# Side-chain swaps in a minibinder for a Mycobacterium avium DUF6745 protein

The target, a DUF6745 domain-containing protein from Mycobacterium avium (possibly a single domain of it): MVCDTPAVLHVEAAAGQHRMHCETGPSVAWSDGWGLYTWHGTSVPRDLIETGWDVERIMAERNAEVRRCAIEKMGWDQFVLAAGLKLIDEADDPGNPGQILRLYDVPRKVLDWPVRVLVAHNATRERDGSRHTFGLTVPTDCRTAVSAAAWCFDLSEKEYRQLERAT

The starting design, a 75-residue minibinder: MSEVERKLEELARRAERADSYDEVVEIFREIRRQIESPRKLKIYARYMRDALFESGGDIEIAKRYLRELYRALIQ

This is the structural model for those sequences.
């Protein structure tokens, strides 16, 4: 058996370290067609990287770290919709008029610990030929969509609401 | 240079050396803690929104927004 230098090597910097990562193909590959697939340093099945998983396949995965990788590949904003996660609260964003905030509950069975996900729908940004809503994980003690947004900015809800009135 | 301006410069230098997107975002939060005026808080919120929602998690784009925030705050 002869092991040559890899033909493909993808790494990223994270927390002062380098780790293997590739969103679209193998992070390490050799000319004979062997390859390893990693998502932010986690070894994952090839099809997670190359096609992504649907919700049924994600939830069938027993390794919670791999589940997290698959959810990140799909995007939290898409996962909350596809998995039908519970909407906790919805509000106009006082910090960004024209944006709708939605707060979703993520049950413990999805990850090792409970979180909530704040989704900001940016309707005014849909015209560039790509359209994204963004999902950000927040602590479960965020009970409203606006309080979750304030938490993301490290502001109290009062401070966050006052941004529109500052001159 | 004022005490706050010196701290902001220190934070901006740390951001240039950051190794992850999350580290840059935490430095944004440290900058927030230096701000007392409503006007500067609005400036902070605009750049923080861009770092959270417009950067796509890209560390270099987030660093650029942090540099721009720093420049806007020290005027």
């Amino acid at each position: 058996m002869v092991c040559d230098t890899p033909a493909v090597l993808h790494v990223e910097a994270a927390a002062g370290q380098h780790r293997m990562h590739c969103e679209t193909g193998p992070s390490v590959a050799w000319s004979d067609g062997w390859g390893l697939y990693t998502w932010h340093g986690t070894s994952v099945p090839r099809d997670l990287i190359e096609t992504g998983w649907d919700v049924e396949r994600i939830m069938a995965e027993r390794n919670a770290e791999v589940r997290r990788c698959a959810i990140e590949k799909m995007g939290w904003d898409q996962f909350v919709l596809a998995a039908g996660l519970k909407l906790i609260d919805e509000a106009d964003d006082p910090g960004n008029p024209g944006q709708i905030l939605r707060l979703y509950d993520v049950p413990r069975k999805v990850l090792d610990w409970p979180v909530r996900v704040l989704v900001a729908h940016n309707a005014t940004r849909e015209r560039d030929g790509s359209r994204h809503t963004f999902g950000l994980t927040v602590p479960t003690d965020c009970r409203t969509a606006v309080s979750a947004a304030a938490w993301c900015f490290d502001l109290s809800e009062k401070e966050y609401r006052q941004l529109e009135r500052a001159t | 240079m004022s005490e706050v301006e010196r701290k902001l410069e220190e934070l901006a230098r740390r951001a240039e050396r950051a190794d992850s997107y999350d580290e840059v975002v935490e430095i944004f939060r440290e900058i927030r803690r230096q701000i007392e005026s409503p006007r500067k808080l609005k400036i902070y919120a605009r750049y923080m929104r861009d770092a959270l929602f417009e950067s796509g998690g890209d560390i270099e784009i987030a660093k650029r927004y942090l540099r721009e925030l720093y420049r806007a705050l020290i005027q």

The target site combines a helical stretch around Phe153, strands bearing Ala120, Phe134 and Leu136, and a loop containing Gly16. The binder faces it with its second and third helices and an earlier loop. All structures and outcomes here come from computer modelling, and none has been checked by experiment. Each mutant is made from, and compared with, the baseline, meaning the best design so far. Swaps always refer to binder residues.

## Helix 3 and the Asp19 loop

What does A45I, in helix 3, do to the starting design?

Prediction: The mutant scores below the baseline and is dropped. Ala45 rests against target Phe153 and Leu163, but with isoleucine the model finds no reliable way to dock the binder. Although the surroundings are hydrophobic, isoleucine may be too large for the space.

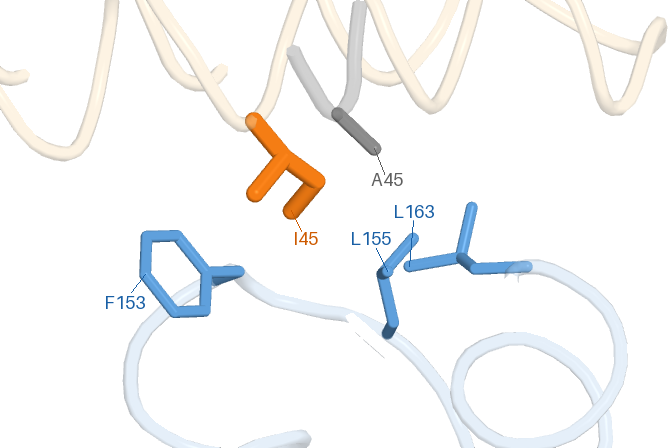
A45I beside target Phe153, Leu155 and Leu163, with the old side chain gray, the new one orange and target residues blue. In every panel, a dashed line is a polar contact in that particular model; the text counts only contacts that most of the models share.

How does the binder fare with D19I in the loop and F53M in helix 3?

Prediction: The pair is predicted to destabilize the complex severely, and neither swap is kept. Asp19 lies against target Ala15 and Gly16, hydrogen-bonding to the Gly16 backbone, while Phe53 nestles among target Ala120, Phe134, Leu136 and Phe153. The mutant's placement is uncertain. It gives up both a polar side chain and an aromatic ring, and either could matter.

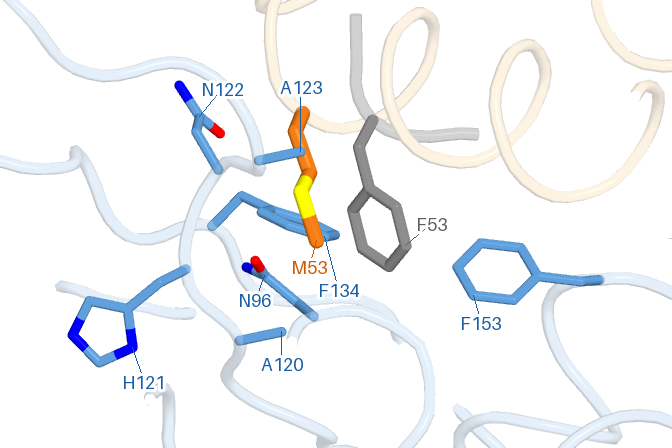
F53M near target Ala120, Phe134 and Phe153.

What about F53L by itself?

Prediction: A large predicted loss follows, so Phe53 stays. Its packing against the target strands and Phe153 gives way to an unreliable binding mode. Leucine, like methionine, is hydrophobic, which suggests that this patch also needs the broad, flat face of a ring.

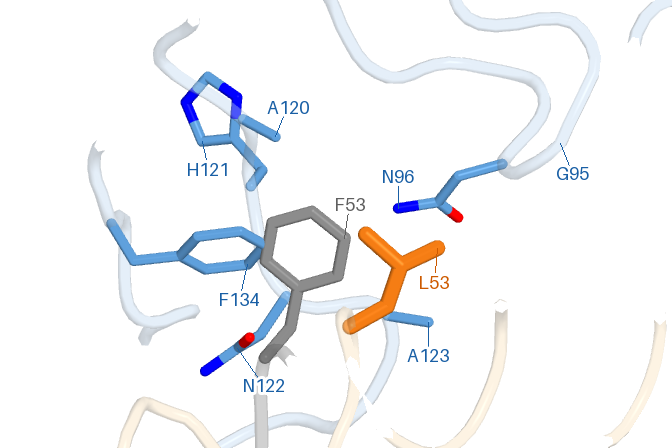
F53L near target Ala120, Asn122 and Phe134.

## Helix 2 and target Asp154

What happens with R32Y, in helix 2?

Prediction: This mutant scores far below the baseline and is set aside. Arg32 forms a salt bridge with target Glu159, hydrogen-bonds to the backbone of Asp154, and lies along Asp154 and Leu155. With tyrosine, no dependable complex emerges. An uncharged ring probably cannot replace a long, positive side chain on this acidic surface.

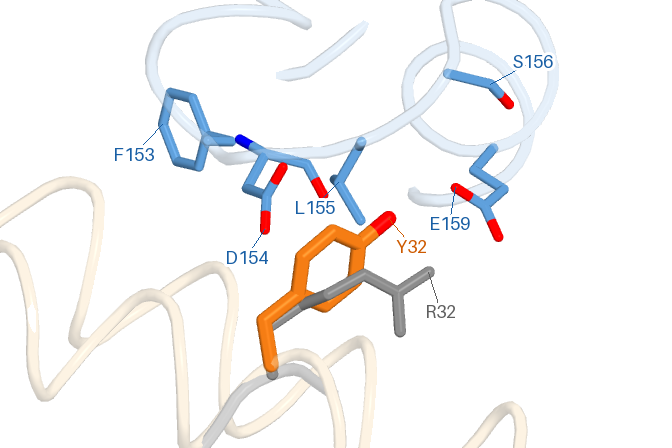
R32Y laid onto the earlier design's pose, near target Asp154, Leu155 and Glu159.

And R33N, one position along?

Prediction: The swap is predicted to diminish binding sharply, leaving the baseline unchanged. Arg33 makes a salt bridge with target Asp154, whereas the mutant cannot be positioned with confidence. Asparagine is shorter and neutral, so lost charge pairing is a plausible cause.

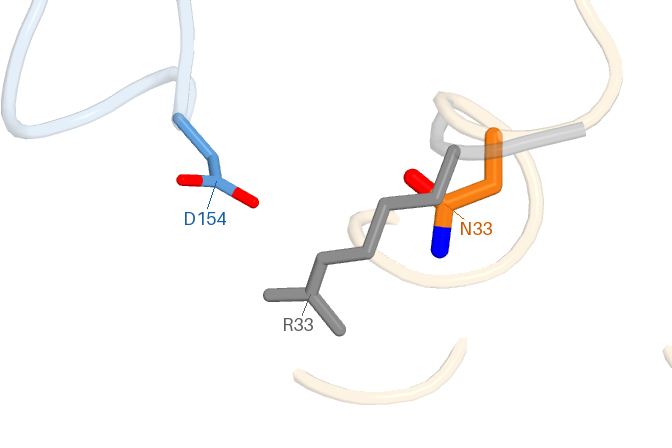
R33N with target Asp154.

## Along helices 2 and 3

What comes of combining R46K and D50G, both in helix 3?

Prediction: The mutant scores above the baseline and replaces it. Neither position touches the target consistently, before or after. Elsewhere, binder Glu54 gains packing on target Asn122 and a hydrogen bond to Thr124, while binder Leu41 loses its packing on target Leu155. The helix may settle differently, but the contacts do not show why, or which swap is responsible.

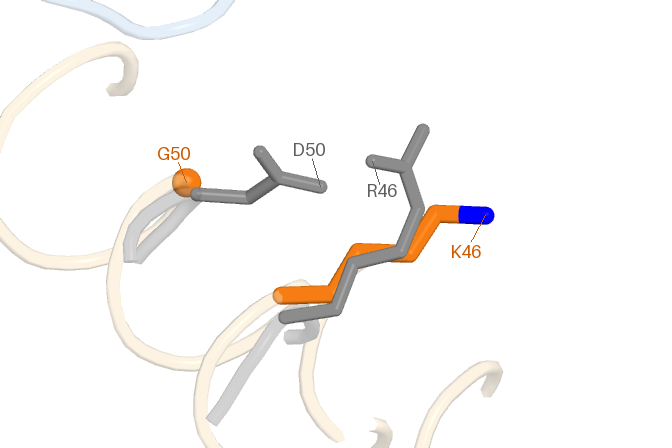
R46K and D50G, with no target residue close enough to be drawn.

How does this baseline respond to D19E in the loop with R49F in helix 3?

Prediction: It suffers a steep predicted loss, and the pair is discarded. Residue 19 only grazes target Ala13 in either form. Arg49 hydrogen-bonds to the backbone of target Gly95 and leans on Phe153; Phe49 gives up that bond and lies against target Asn96, Gln99, Ala120 and Phe153. Binder Glu54 loses its contacts with target Asn122 and Thr124, while binder Leu41 returns to target Leu155. The lost polar contacts may contribute, but neither swap can be singled out.

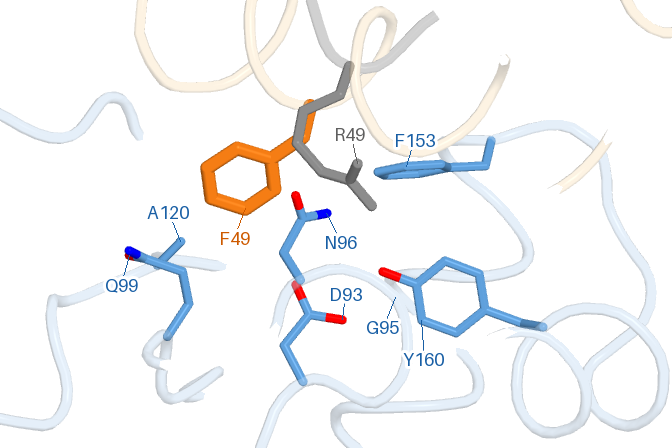
R49F near target Gly95, Asn96, Gln99, Ala120 and Phe153.

What is the effect of S20A in the loop with R32E in helix 2?

Prediction: Together they are predicted to destabilize the complex greatly, and neither carries forward. Ser20 merely brushes target Ala13 and Ala15, whereas Arg32 engages target Asp154, Leu155 and Glu159. The mutant has no trustworthy docked arrangement. R32E is the likelier culprit, since it puts negative charge beside target acids and tyrosine also scores poorly here, though S20A is not tested alone.

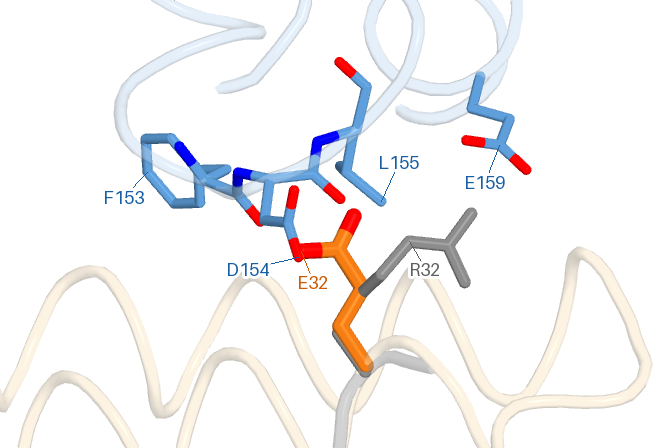
R32E laid onto the earlier design's pose, near target Asp154, Leu155 and Glu159.

Where do L41A and L52I, both in helix 3, leave the design?

Prediction: The mutant scores well below the baseline, so both leucines remain. Leu41 only skims target Leu155, Glu159 and Leu163, while Leu52 fits against target Leu136, Cys152 and Phe153. Once both change, the model cannot place the binder reliably. Isoleucine branches nearer the backbone and may fit poorly, but trimming Leu41 could also be at fault.

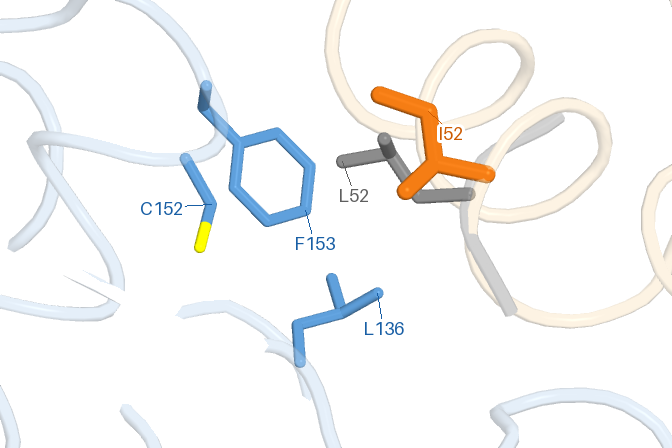
L52I laid onto the earlier design's pose, near target Leu136, Cys152 and Phe153.

What follows from E30M in helix 2 with A45V in helix 3?

Prediction: The pair is predicted to boost binding and enters the baseline. Residue 30 has no lasting target contact either way. Val45 keeps alanine's packing on target Phe153 and Leu163 and also reaches Tyr160. Valine may fill a space that isoleucine overfills, although the isoleucine mutant has a different background and E30M may share the credit.

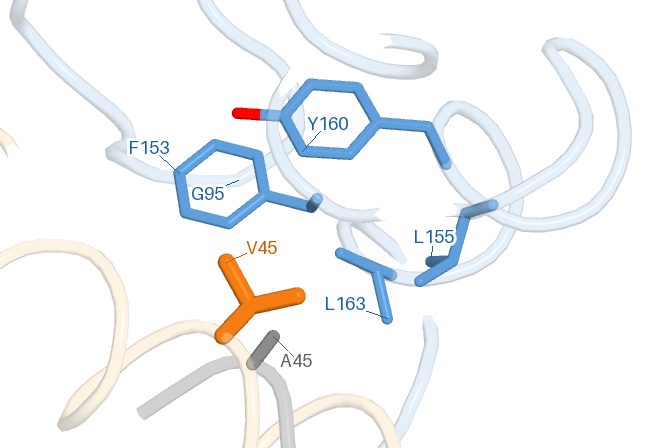
A45V near target Phe153, Tyr160 and Leu163.

## The loop and the target strands

What does D19E do on its own?

Prediction: It scores about level with the baseline and is not adopted. Asp19 now sits against target Ala13, while the longer Glu19 makes only glancing contact with target Ala13 and His18. Binder Val45 also loses its packing on target Tyr160. Neither difference appears to count for much here.

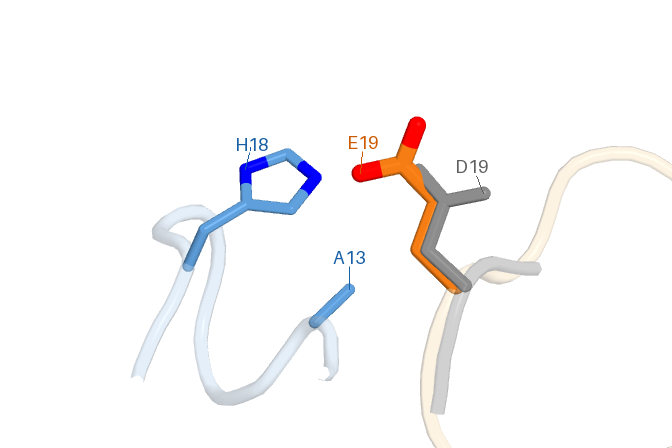
D19E near target Ala13 and His18.

And R49F on its own?

Prediction: This mutant brings a predicted gain and becomes the baseline. Here Arg49 makes a salt bridge with target Asp93, hydrogen-bonds to Tyr160 and the Gly95 backbone, and touches Asn96 and Phe153. Phe49 instead packs against target Ala120, His121, Asn122, Phe134 and Phe153, and binder Phe53 gains contact with target Gly135. Burying a ring against the strands seems to outweigh the lost polar bonds.

The same swap scores far lower when paired with D19E before E30M and A45V are present, and there the ring does not pack on target Phe134. Its value may therefore depend on the rest of the binder.

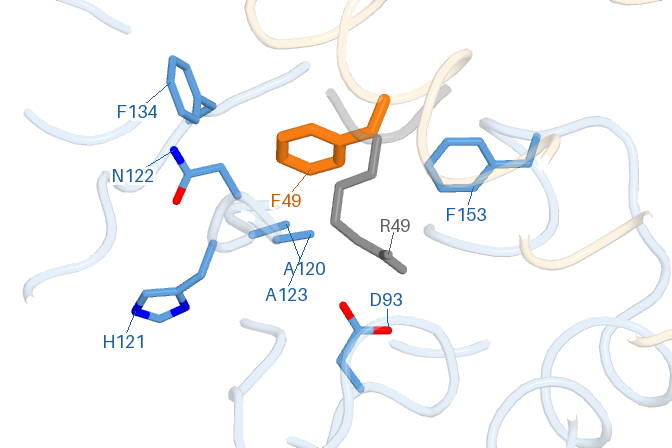
R49F near target Asp93, Ala120, His121, Asn122, Phe134 and Phe153.

How does D19E perform alongside Q34E in helix 2?

Prediction: Predicted binding is essentially unchanged, and the baseline stands. Asp19 rests on target Gly16 with a backbone-to-backbone hydrogen bond, while Glu19 just brushes target Ala14, Ala15 and Gly16. Residue 34 makes no persistent target contact in either form. The loop's hold appears to contribute little.

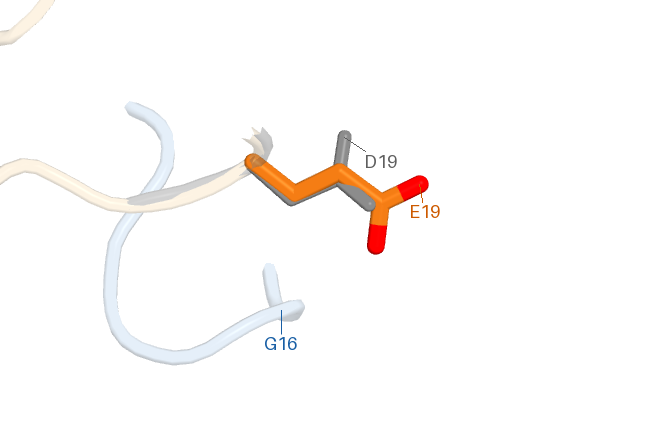
D19E near target Gly16.

What if D19E is paired with M1R, at the binder's N-terminus?

Prediction: The mutant scores much the same as the baseline, and neither swap is retained. Neither Met1 nor Arg1 meets the target consistently. Glu19 again trades the Gly16 bond for light contact, now with target Ala13, Ala14 and Gly16, suggesting that either acid is tolerated here.

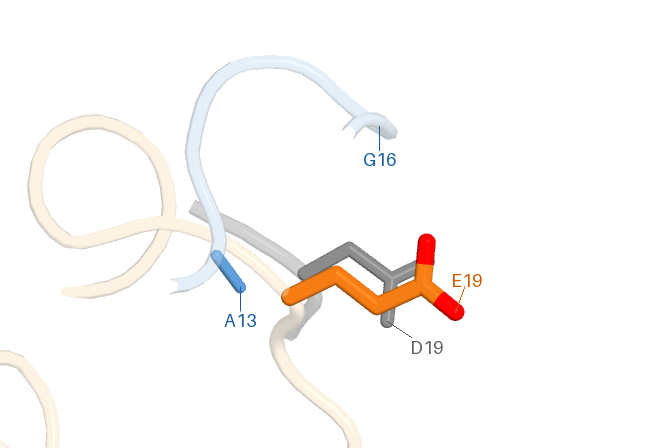
D19E near target Ala13 and Gly16.

What does L52V do in helix 3?

Prediction: It is predicted to diminish binding heavily, so Leu52 stays. Leucine reaches target Leu136, Cys152 and Phe153, but valine keeps no regular target contact. Binder Tyr44 also loses its hydrogen bond to the target Phe153 backbone, and binder Phe49 and Phe53 slip off target Ala120 and Gly135, respectively. Binder Leu41 gains packing on target Glu159. Together with the L52I mutant, this suggests that leucine's reach and shape help seat the whole helix.

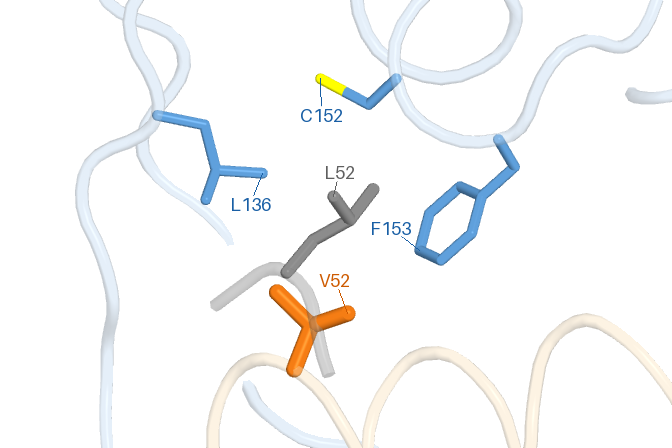
L52V near target Leu136, Cys152 and Phe153.

## The assembled interface

The best design overall carries E30M, A45V, R46K, R49F and D50G. It scores far above the starting design, and its interface is modelled with confidence.

Its sequence: MSEVERKLEELARRAERADSYDEVVEIFRMIRRQIESPRKLKIYVKYMFGALFESGGDIEIAKRYLRELYRALIQ

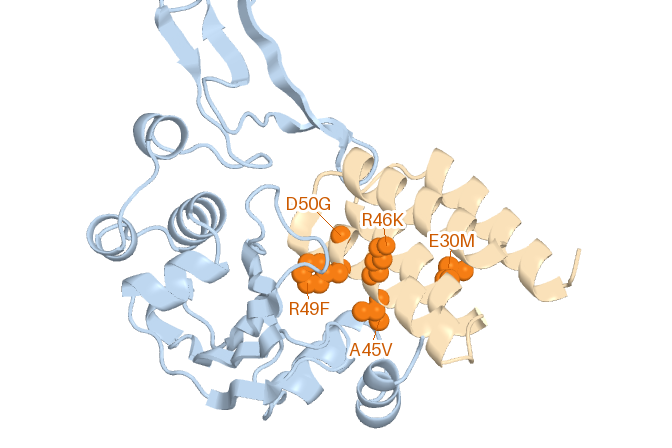
The whole final complex, with the target pale blue, the binder pale orange and side chains that differ from the start as orange spheres.

The predictions favor a hydrophobic face on helix 3 that surrounds target Phe153, formed by binder Tyr44, Val45, Met48, Phe49, Leu52 and Phe53. They favor a small nonpolar side chain at 45, leucine at 52, and aromatic rings against the target strands at 53 and, in this background, at 49. On helix 2, they favor Arg32 opposite target Asp154 and Glu159. Arg33 also seems worth keeping, although its salt bridge is absent from the final model. Position 19 accepts either acid in the later designs, and the roles of Met30, Lys46 and Gly50 remain unresolved.

The changes to avoid, on these predictions, are isoleucine at 45, side chains that branch close to the backbone at 52, loss of the ring at 53, and loss of positive charge facing the target's acidic patch.